Designing a minibinder against an AbiEii/AbiGii family toxin

The target is a bacterial nucleotidyl transferase of the AbiEii/AbiGii toxin family. The site spans helices, strands and loops, and mixes hydrophobic side chains with polar and charged ones.

The target sequence, which may be one domain of the protein, is: MKKTIEVINELQKEGIIRKYAVGGGIAAIIYIEPVLTYDLDILYIPEKEEKGLIDISPIYKFCEEKGYKFEREHIIINEIPVQFIPVYNKLVQEAVEQSVEVEYQNISINALKPEYSIAIMIQTFRQKDKERIIKFLEQTKTDQNLLQNILKKYDLEEKYNRFIDSSNE

The starting binder, 65 residues long, is: NEIYEIVKRFLKRFRRAKSIKEFMKIFKEAYKEVKEYLKENDDDDDDDDGQLYVVKFVIRLLRRQ

Backbone model:
């Protein structure tokens, strides 16, 4: 994990990506009890340089030069499947911009705030997202004012309330 | 895969996008068509937002190989 995050931090330091945040199961490890995950999801804001594109190819070019293997939409970086996901809507963009640097096992990691992780998981609403939302609410110190403001801004209040009501049985 | 073919129709526009704002606009349009296709196939549990699923097709199509 540490060596893989060091590569991600190098991508940001080299200006290939402007800013990133760890999402998915790894964000859960930082904020809640460890859940085994084999994938690392990297949400990122592209650097605006090349030929007026949102060009993901600089990431792949950097990884090819390092000799990492490519498997479908993943890049295997130090034995960990990494998926690079450009911010694809306003919520995800704001979540990455508001991400915080946290220390985990002596390495600096940019991670989504729990409130943004919850909001994104309410939006995607896959079965594993539903399970993680409950764990985040139970096991993290969530700022309820921030969470409600995000949910309201992105029209997720009704979906969130309906989910919370149904999960209370 | 019909969703793949829908996203593929936007590929030229994705490649010409000059900013993240333009990318997200194109993505919103592509996602809207995917959502319409899913609605026609009687997917009644529509609380599942497929944006993450669709962006993965966009990444796959944009990847150089």
């Amino acid at each position: 994990m540490k060596k893989t995050i060091e590569v991600i931090n190098e991508l940001q330091k080299e200006g290939i990506i402007r800013k990133y945040a760890v999402g998915g199961g790894i964000a859960a490890i930082i904020y809640i009890e460890p859940v085994l995950t084999y994938d690392l999801d990297i949400l990122y804001i592209p650097e605006k340089e090349e030929k007026g594109l949102i060009d993901i190819s600089p990431i792949y070019k950097f990884c090819e030069e390092k000799g990492y293997k490519f498997e479908r939409e993943h890049i295997i970086i130090n034995e960990i499947p990494v998926q690079f996901i450009p911010v694809y809507n306003k919520l995800v963009q704001e979540a990455v911009e508001q991400s915080v640097e946290v220390e985990y096992q002596n390495i600096s990691i940019n991670a989504l705030k729990p409130e943004y992780s919850i909001a994104i998981m309410i939006q995607t609403f896959r079965q594993k997202d539903k399970e993680r939302i409950i764990k985040f609410l139970e096991q993290t110190k969530t700022d309820q004012n921030l969470l409600q403001n995000i949910l309201k801004k992105y029209d997720l209040e009704e979906k969130y309330n309906r989910f919370i009501d149904s999960s209370n049985e | 895969n019909e969703i793949y073919e829908i996203v593929k129709r936007f590929l030229k526009r994705f490649r010409r996008a000059k900013s993240i704002k333009e990318f997200m606009k194109i993505f919103k349009e592509a996602y809207k068509e995917v959502k319409e296709y899913l609605k026609e196939n009687d997917d009644d549990d529509d609380d599942d937002d497929g944006q993450l699923y669709v962006v993965k097709f966009v990444i796959r199509l944009l990847r150089r190989q």

Nothing here has been measured; all structures and outcomes are computed predictions. Each mutant is made from the best design so far, called the parent, and compared with it. Replacements are always in the binder.

The first mutant combines K18M and R60E. The binder's K18 lies in a loop against target G52, while R60, in helix 3, forms a salt bridge with target E73 near the like-charged R72. With both replacements, the predicted hold on the target loosens. The mutant has no reliable bound position. Repulsion between the new glutamate and target E73 may contribute, but either replacement could be responsible.

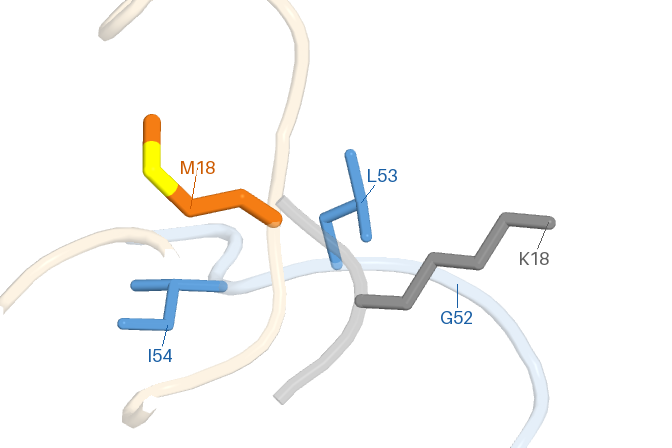
K18M near target G52, L53 and I54, with the old side chain gray, the new one orange and target residues blue. Each close-up shows one of several predicted models, with close polar atoms joined by dashes; the text goes by what most predictions agree on, which may be fewer bonds.

Next come F27W and K56R. F27, in binder helix 2, rests on target Y88, and K56, in helix 3, touches target Q83 close to R126. The likely effect is weaker predicted binding. Again the placement is uncertain, so contacts offer no explanation.

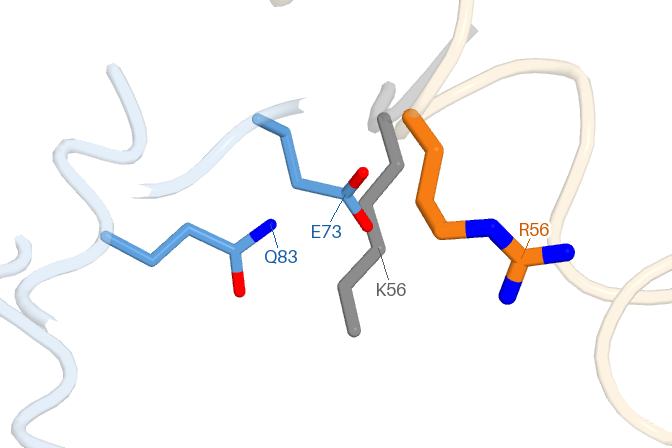
K56R with target E73 and Q83, the mutant laid onto the parent's pose.

K56R is then made alone, replacing the same lysine beside target Q83 and R126. Predicted affinity goes up sharply, and this mutant becomes the parent. The arginine lies against target E73, while binder K18 trades its contact with target G52 for a backbone hydrogen bond to K48. Moving a positive charge from a basic neighbor to an acidic one plausibly explains the gain. By inference, the bulky tryptophan was the liability in the preceding pair.

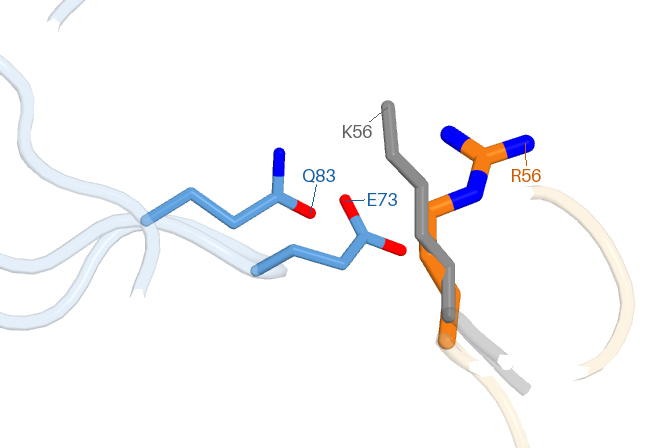
K56R with target E73 and Q83.

L52K replaces a helix 3 leucine that contacts target I85, Y88 and T124. The modelled hold loosens greatly, and no dependable pose emerges. A charged side chain probably substitutes poorly for leucine against this largely nonpolar patch.

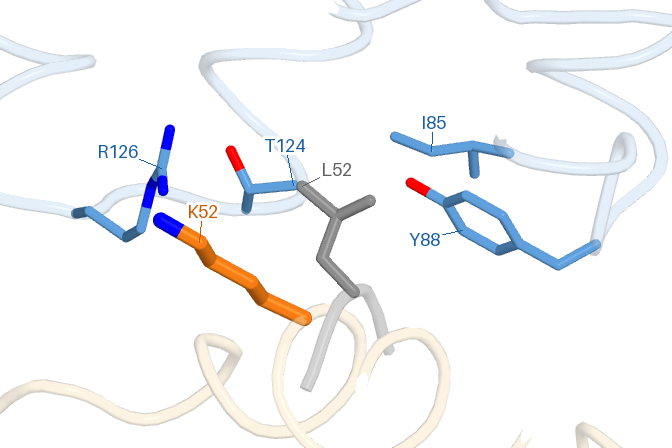
L52K with target I85, Y88, T124 and R126.

K21D and M24Q both lie in helix 2. K21 has no lasting target contact, whereas M24 touches target V87, Y88, N89, K90 and Q93. The expected effect is that binding gets stronger, and both replacements join K56R in the parent. Binder D21 forms a salt bridge with target K90. Binder Q24 stays against target Y88 and N89, and hydrogen-bonds to Q93 and the backbone of V87 and N89. Both seem to supply partners for polar groups, though their shares cannot be separated.

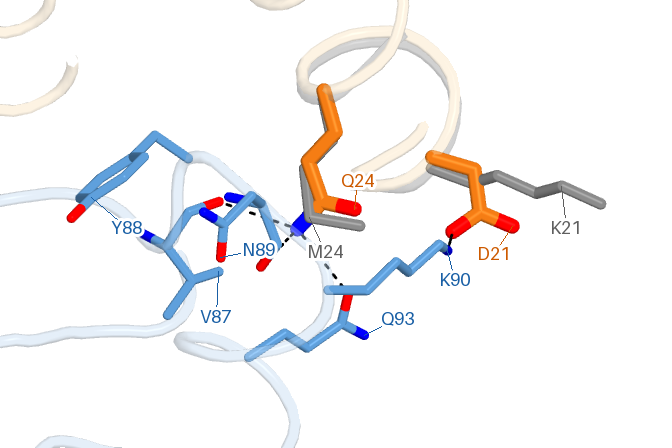
M24Q and K21D with target V87, Y88, N89, K90 and Q93.

I59V shortens a helix 3 side chain that sits on target P86. Predicted affinity stays about the same, and the parent is kept. Valine still reaches target P86 and also meets I56, which suggests that either branched hydrophobic residue can serve.

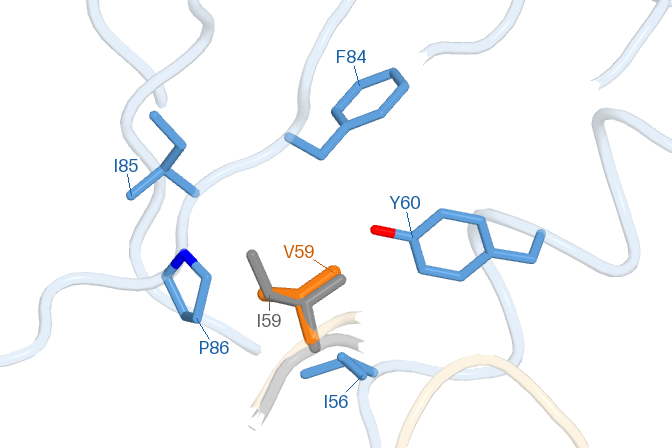
I59V with target I56, Y60, F84, I85 and P86.

D48I and Y53D are tried together. The binder's loop residue D48 grazes target T124, F125 and R126, and Y53, in helix 3, has no regular partner on the target. The computed hold loosens. Neither new residue makes lasting contact. Binder D49 loses target Q123 and its backbone hydrogen bond with T124, and binder L52 leaves target I85, so the harm may be indirect, through a shifted loop.

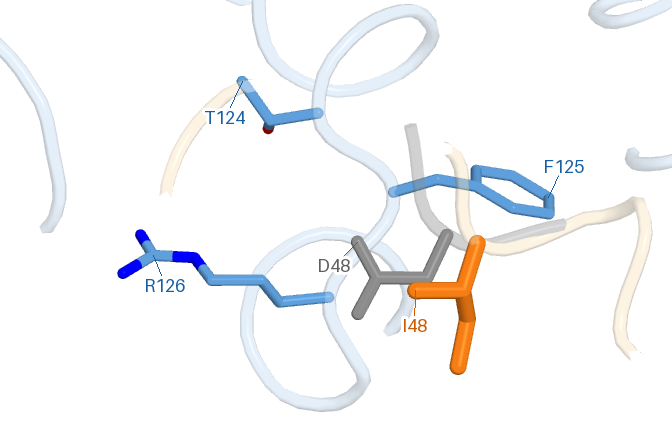
D48I with target T124, F125 and R126.

F27V is paired with L52K. In the parent both binder residues touch target Y88, and the leucine also meets I85, T124 and R126. The likely effect, as modelled, is weaker binding. The lysine keeps target I85 and Y88 and finds a salt bridge with D41, but the valine hardly reaches Y88, and binder K18 loses its hydrogen bond. The new charge pair apparently cannot repay the losses.

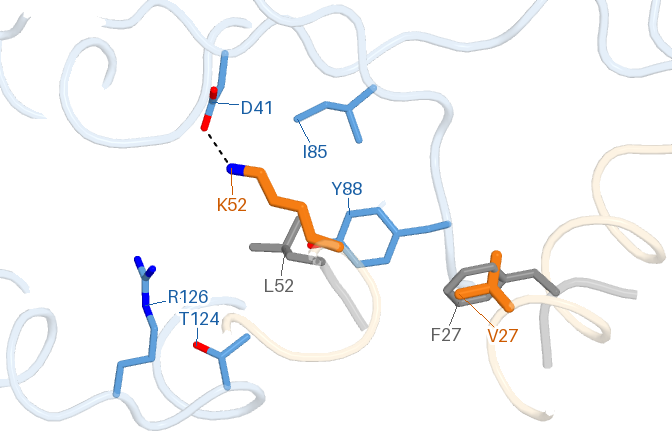
L52K and F27V with target D41, I85, Y88, T124 and R126.

R60Q removes the charge from a helix 3 residue that now only brushes target E73. Predicted affinity goes down. Glutamine makes no persistent contact, and binder D47, D49 and L52 each lose some packing. Arginine may attract target E73 even without close contact, which would also fit the result with R60E.

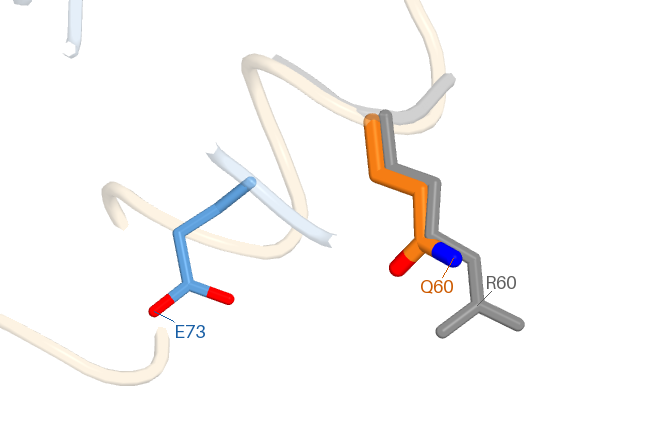
R60Q with target E73.

F27V alone removes the ring that lies on target Y88. The predicted hold loosens. Valine only skims the tyrosine, and the binder's acidic loop loses contacts with target Q123, T124 and F125. Since the tryptophan mutant also fared poorly, this position appears to need a ring of phenylalanine's size.

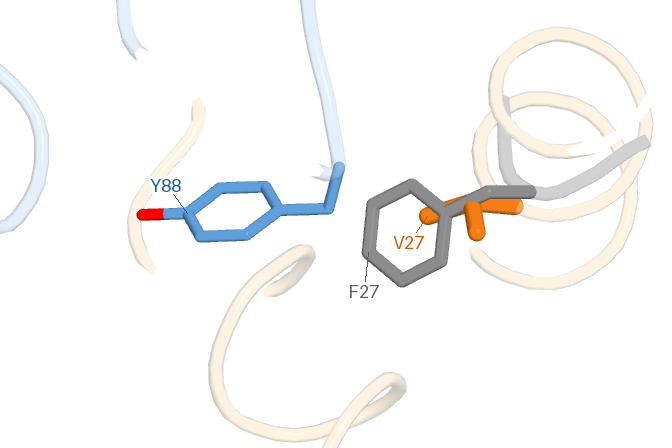
F27V with target Y88.

R15K exchanges basic residues in helix 1, at a position just within reach of target L53. Binding is expected to be neither appreciably stronger nor weaker, and the parent stays. Lysine keeps the same marginal contact and the same charge, which probably explains the tolerance.

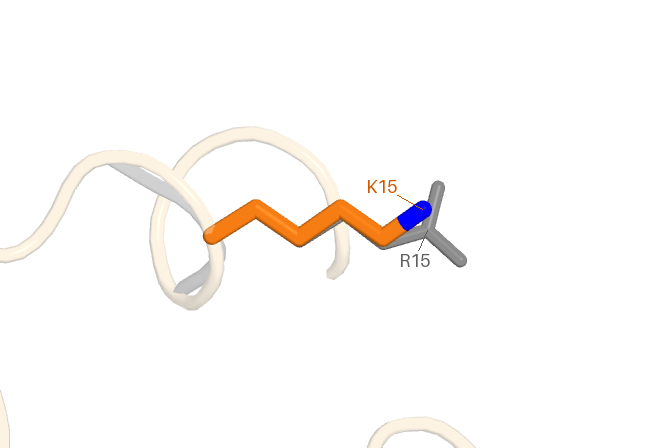
R15K, with no target residue near enough to draw.

I20V trims a helix 2 side chain lying against target I45 and P46. Predicted affinity is about the same, so isoleucine is retained. Valine keeps only target P46, suggesting that the I45 contact is dispensable.

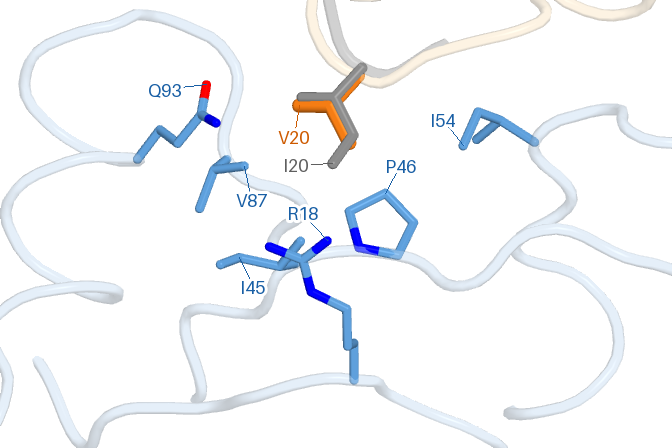
I20V with target R18, I45, P46, I54, V87 and Q93.

L52K is next combined with R60Q, changing the leucine on target I85, Y88, T124 and R126 and the arginine near target E73. The modelled hold loosens. Of the leucine's partners, lysine keeps only target R126, itself positive, and the glutamine scarcely meets R72 and E73. Lost hydrophobic packing is a plausible cause, although each replacement has already been unfavorable alone.

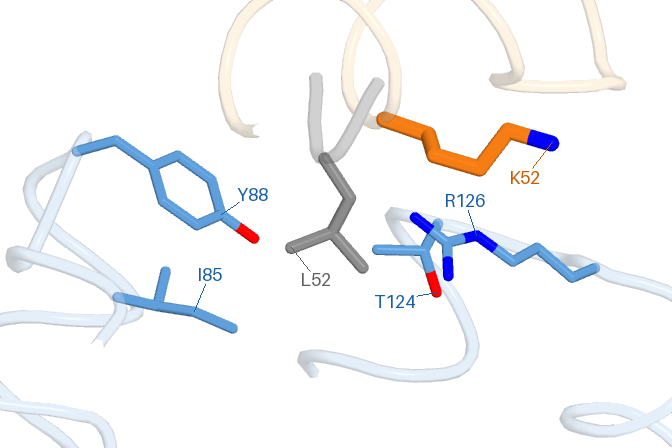
L52K with target I85, Y88, T124 and R126.

R15Y puts an aromatic ring where arginine grazes target L53. The expected effect is that binding gets weaker. Tyrosine touches that leucine just as lightly, and binder Q65 gains a contact with target S57, so the contacts do not explain the result. The tolerance of lysine hints that positive charge matters here.

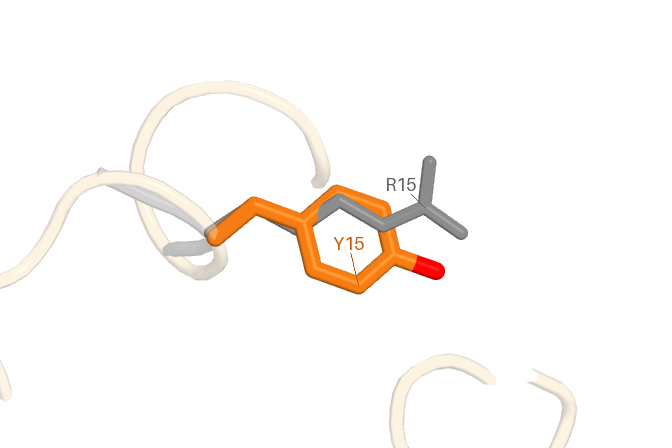
R15Y, with no target residue close enough to be shown.

A17V comes with Q51R. The binder's loop residue A17 makes a backbone hydrogen bond with target I54, while Q51, in helix 3, rests on target Y88 and hydrogen-bonds to N89. Predicted affinity goes down. Valine keeps the backbone bond and adds packing against target I54; arginine touches Y88 and Q123 but gives up N89. That lost hydrogen bond may matter, though the valine could also contribute.

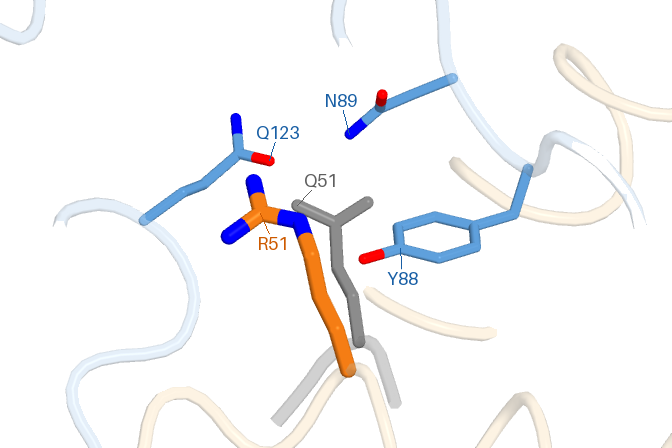
Q51R with target Y88, N89 and Q123.

F23I replaces the helix 2 ring that covers target P86. The computed hold loosens greatly. Isoleucine contacts target I54 instead, and although binder F27 now reaches the proline, binder D49 loses its backbone bond to target T124. Aromatic rings stack well on proline, and a branched side chain probably cannot supply the same flat face.

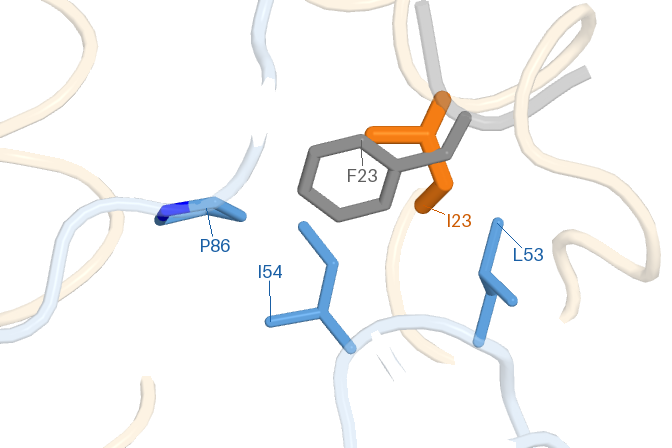
F23I with target L53, I54 and P86.

I20Y enlarges the residue on target I45 and P46. The likely effect is much weaker predicted binding. Tyrosine keeps both partners, adds target R18 and I54, and hydrogen-bonds to the backbone of P46. Elsewhere, however, binder D49 leaves target T124 and binder L52 leaves target R126. The large ring may tilt the binder, gaining local contacts at the expense of distant ones.

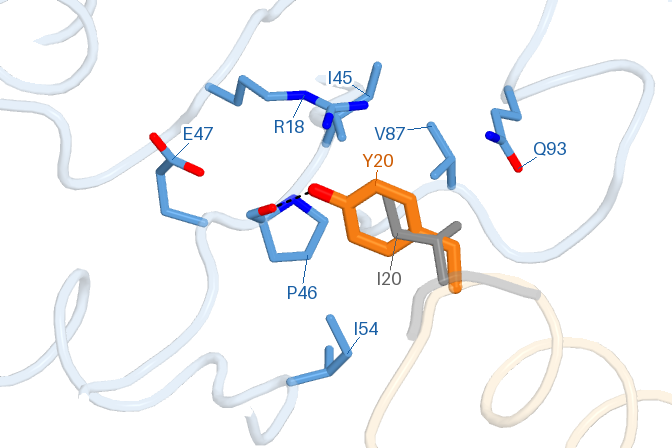
I20Y with target R18, I45, P46, E47, I54, V87 and Q93.

A17V is now paired with V55A. Binder A17 bonds to the backbone of target I54, and V55, in helix 3, sits against target P86 and Y88. Predicted affinity goes down steeply. The new valine behaves as before, but alanine loses target P86 and nearly loses Y88, and binder L52 comes away from target Y88 and T124. A gap in the central packing is a reasonable explanation, though neither replacement is tested alone.

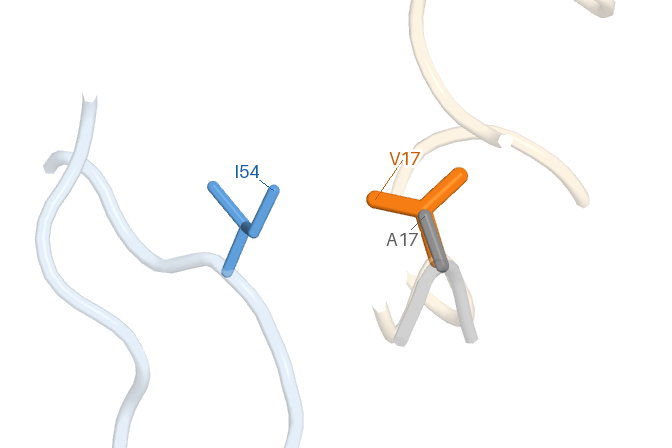
A17V with target I54.

Q24H and F27M change the glutamine that hydrogen-bonds to target V87, N89 and Q93 and the ring on target Y88. The predicted hold loosens markedly. Histidine preserves the bonds to the target backbone but not the one to Q93, and methionine makes only glancing contact with Y88. Both losses may count, and the second resembles that seen with F27V.

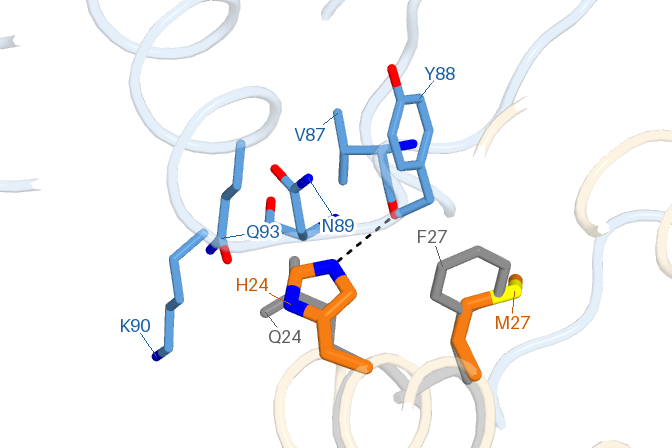
Q24H and F27M with target V87, Y88, N89, K90 and Q93.

The best design therefore carries K21D, M24Q and K56R. Its interface is confidently modelled, and it is predicted to bind far better than the starting binder.

Its sequence is: NEIYEIVKRFLKRFRRAKSIDEFQKIFKEAYKEVKEYLKENDDDDDDDDGQLYVVRFVIRLLRRQ

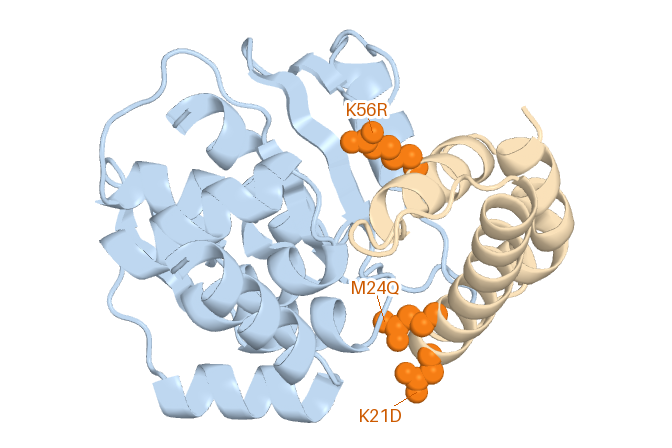
The final complex, with the target pale blue, the binder pale orange and the side chains from K21D, M24Q and K56R as orange spheres.

The predictions favor a binder that covers target I85, P86 and Y88 with closely fitted hydrophobic side chains: phenylalanine at binder positions 23 and 27, leucine at 52 and probably valine at 55. Positions 20 and 59 accept either isoleucine or valine. Around this core they favor arginine at 56 against target E73, and aspartate at 21 together with glutamine at 24, facing target K90, Q93 and the nearby backbone. They also support keeping arginine at binder position 60, a basic residue at 15 and, less certainly, glutamine at 51.

The predictions disfavor lysine at binder position 52, loss of the rings at 23 and 27, and extra bulk at 20 and probably 27. The best design keeps backbone hydrogen bonds from its A17 and D49 to target I54 and T124, and many poorer mutants lose the latter. On this target, a new local contact appears to be worth little if it unseats the rest of the interface.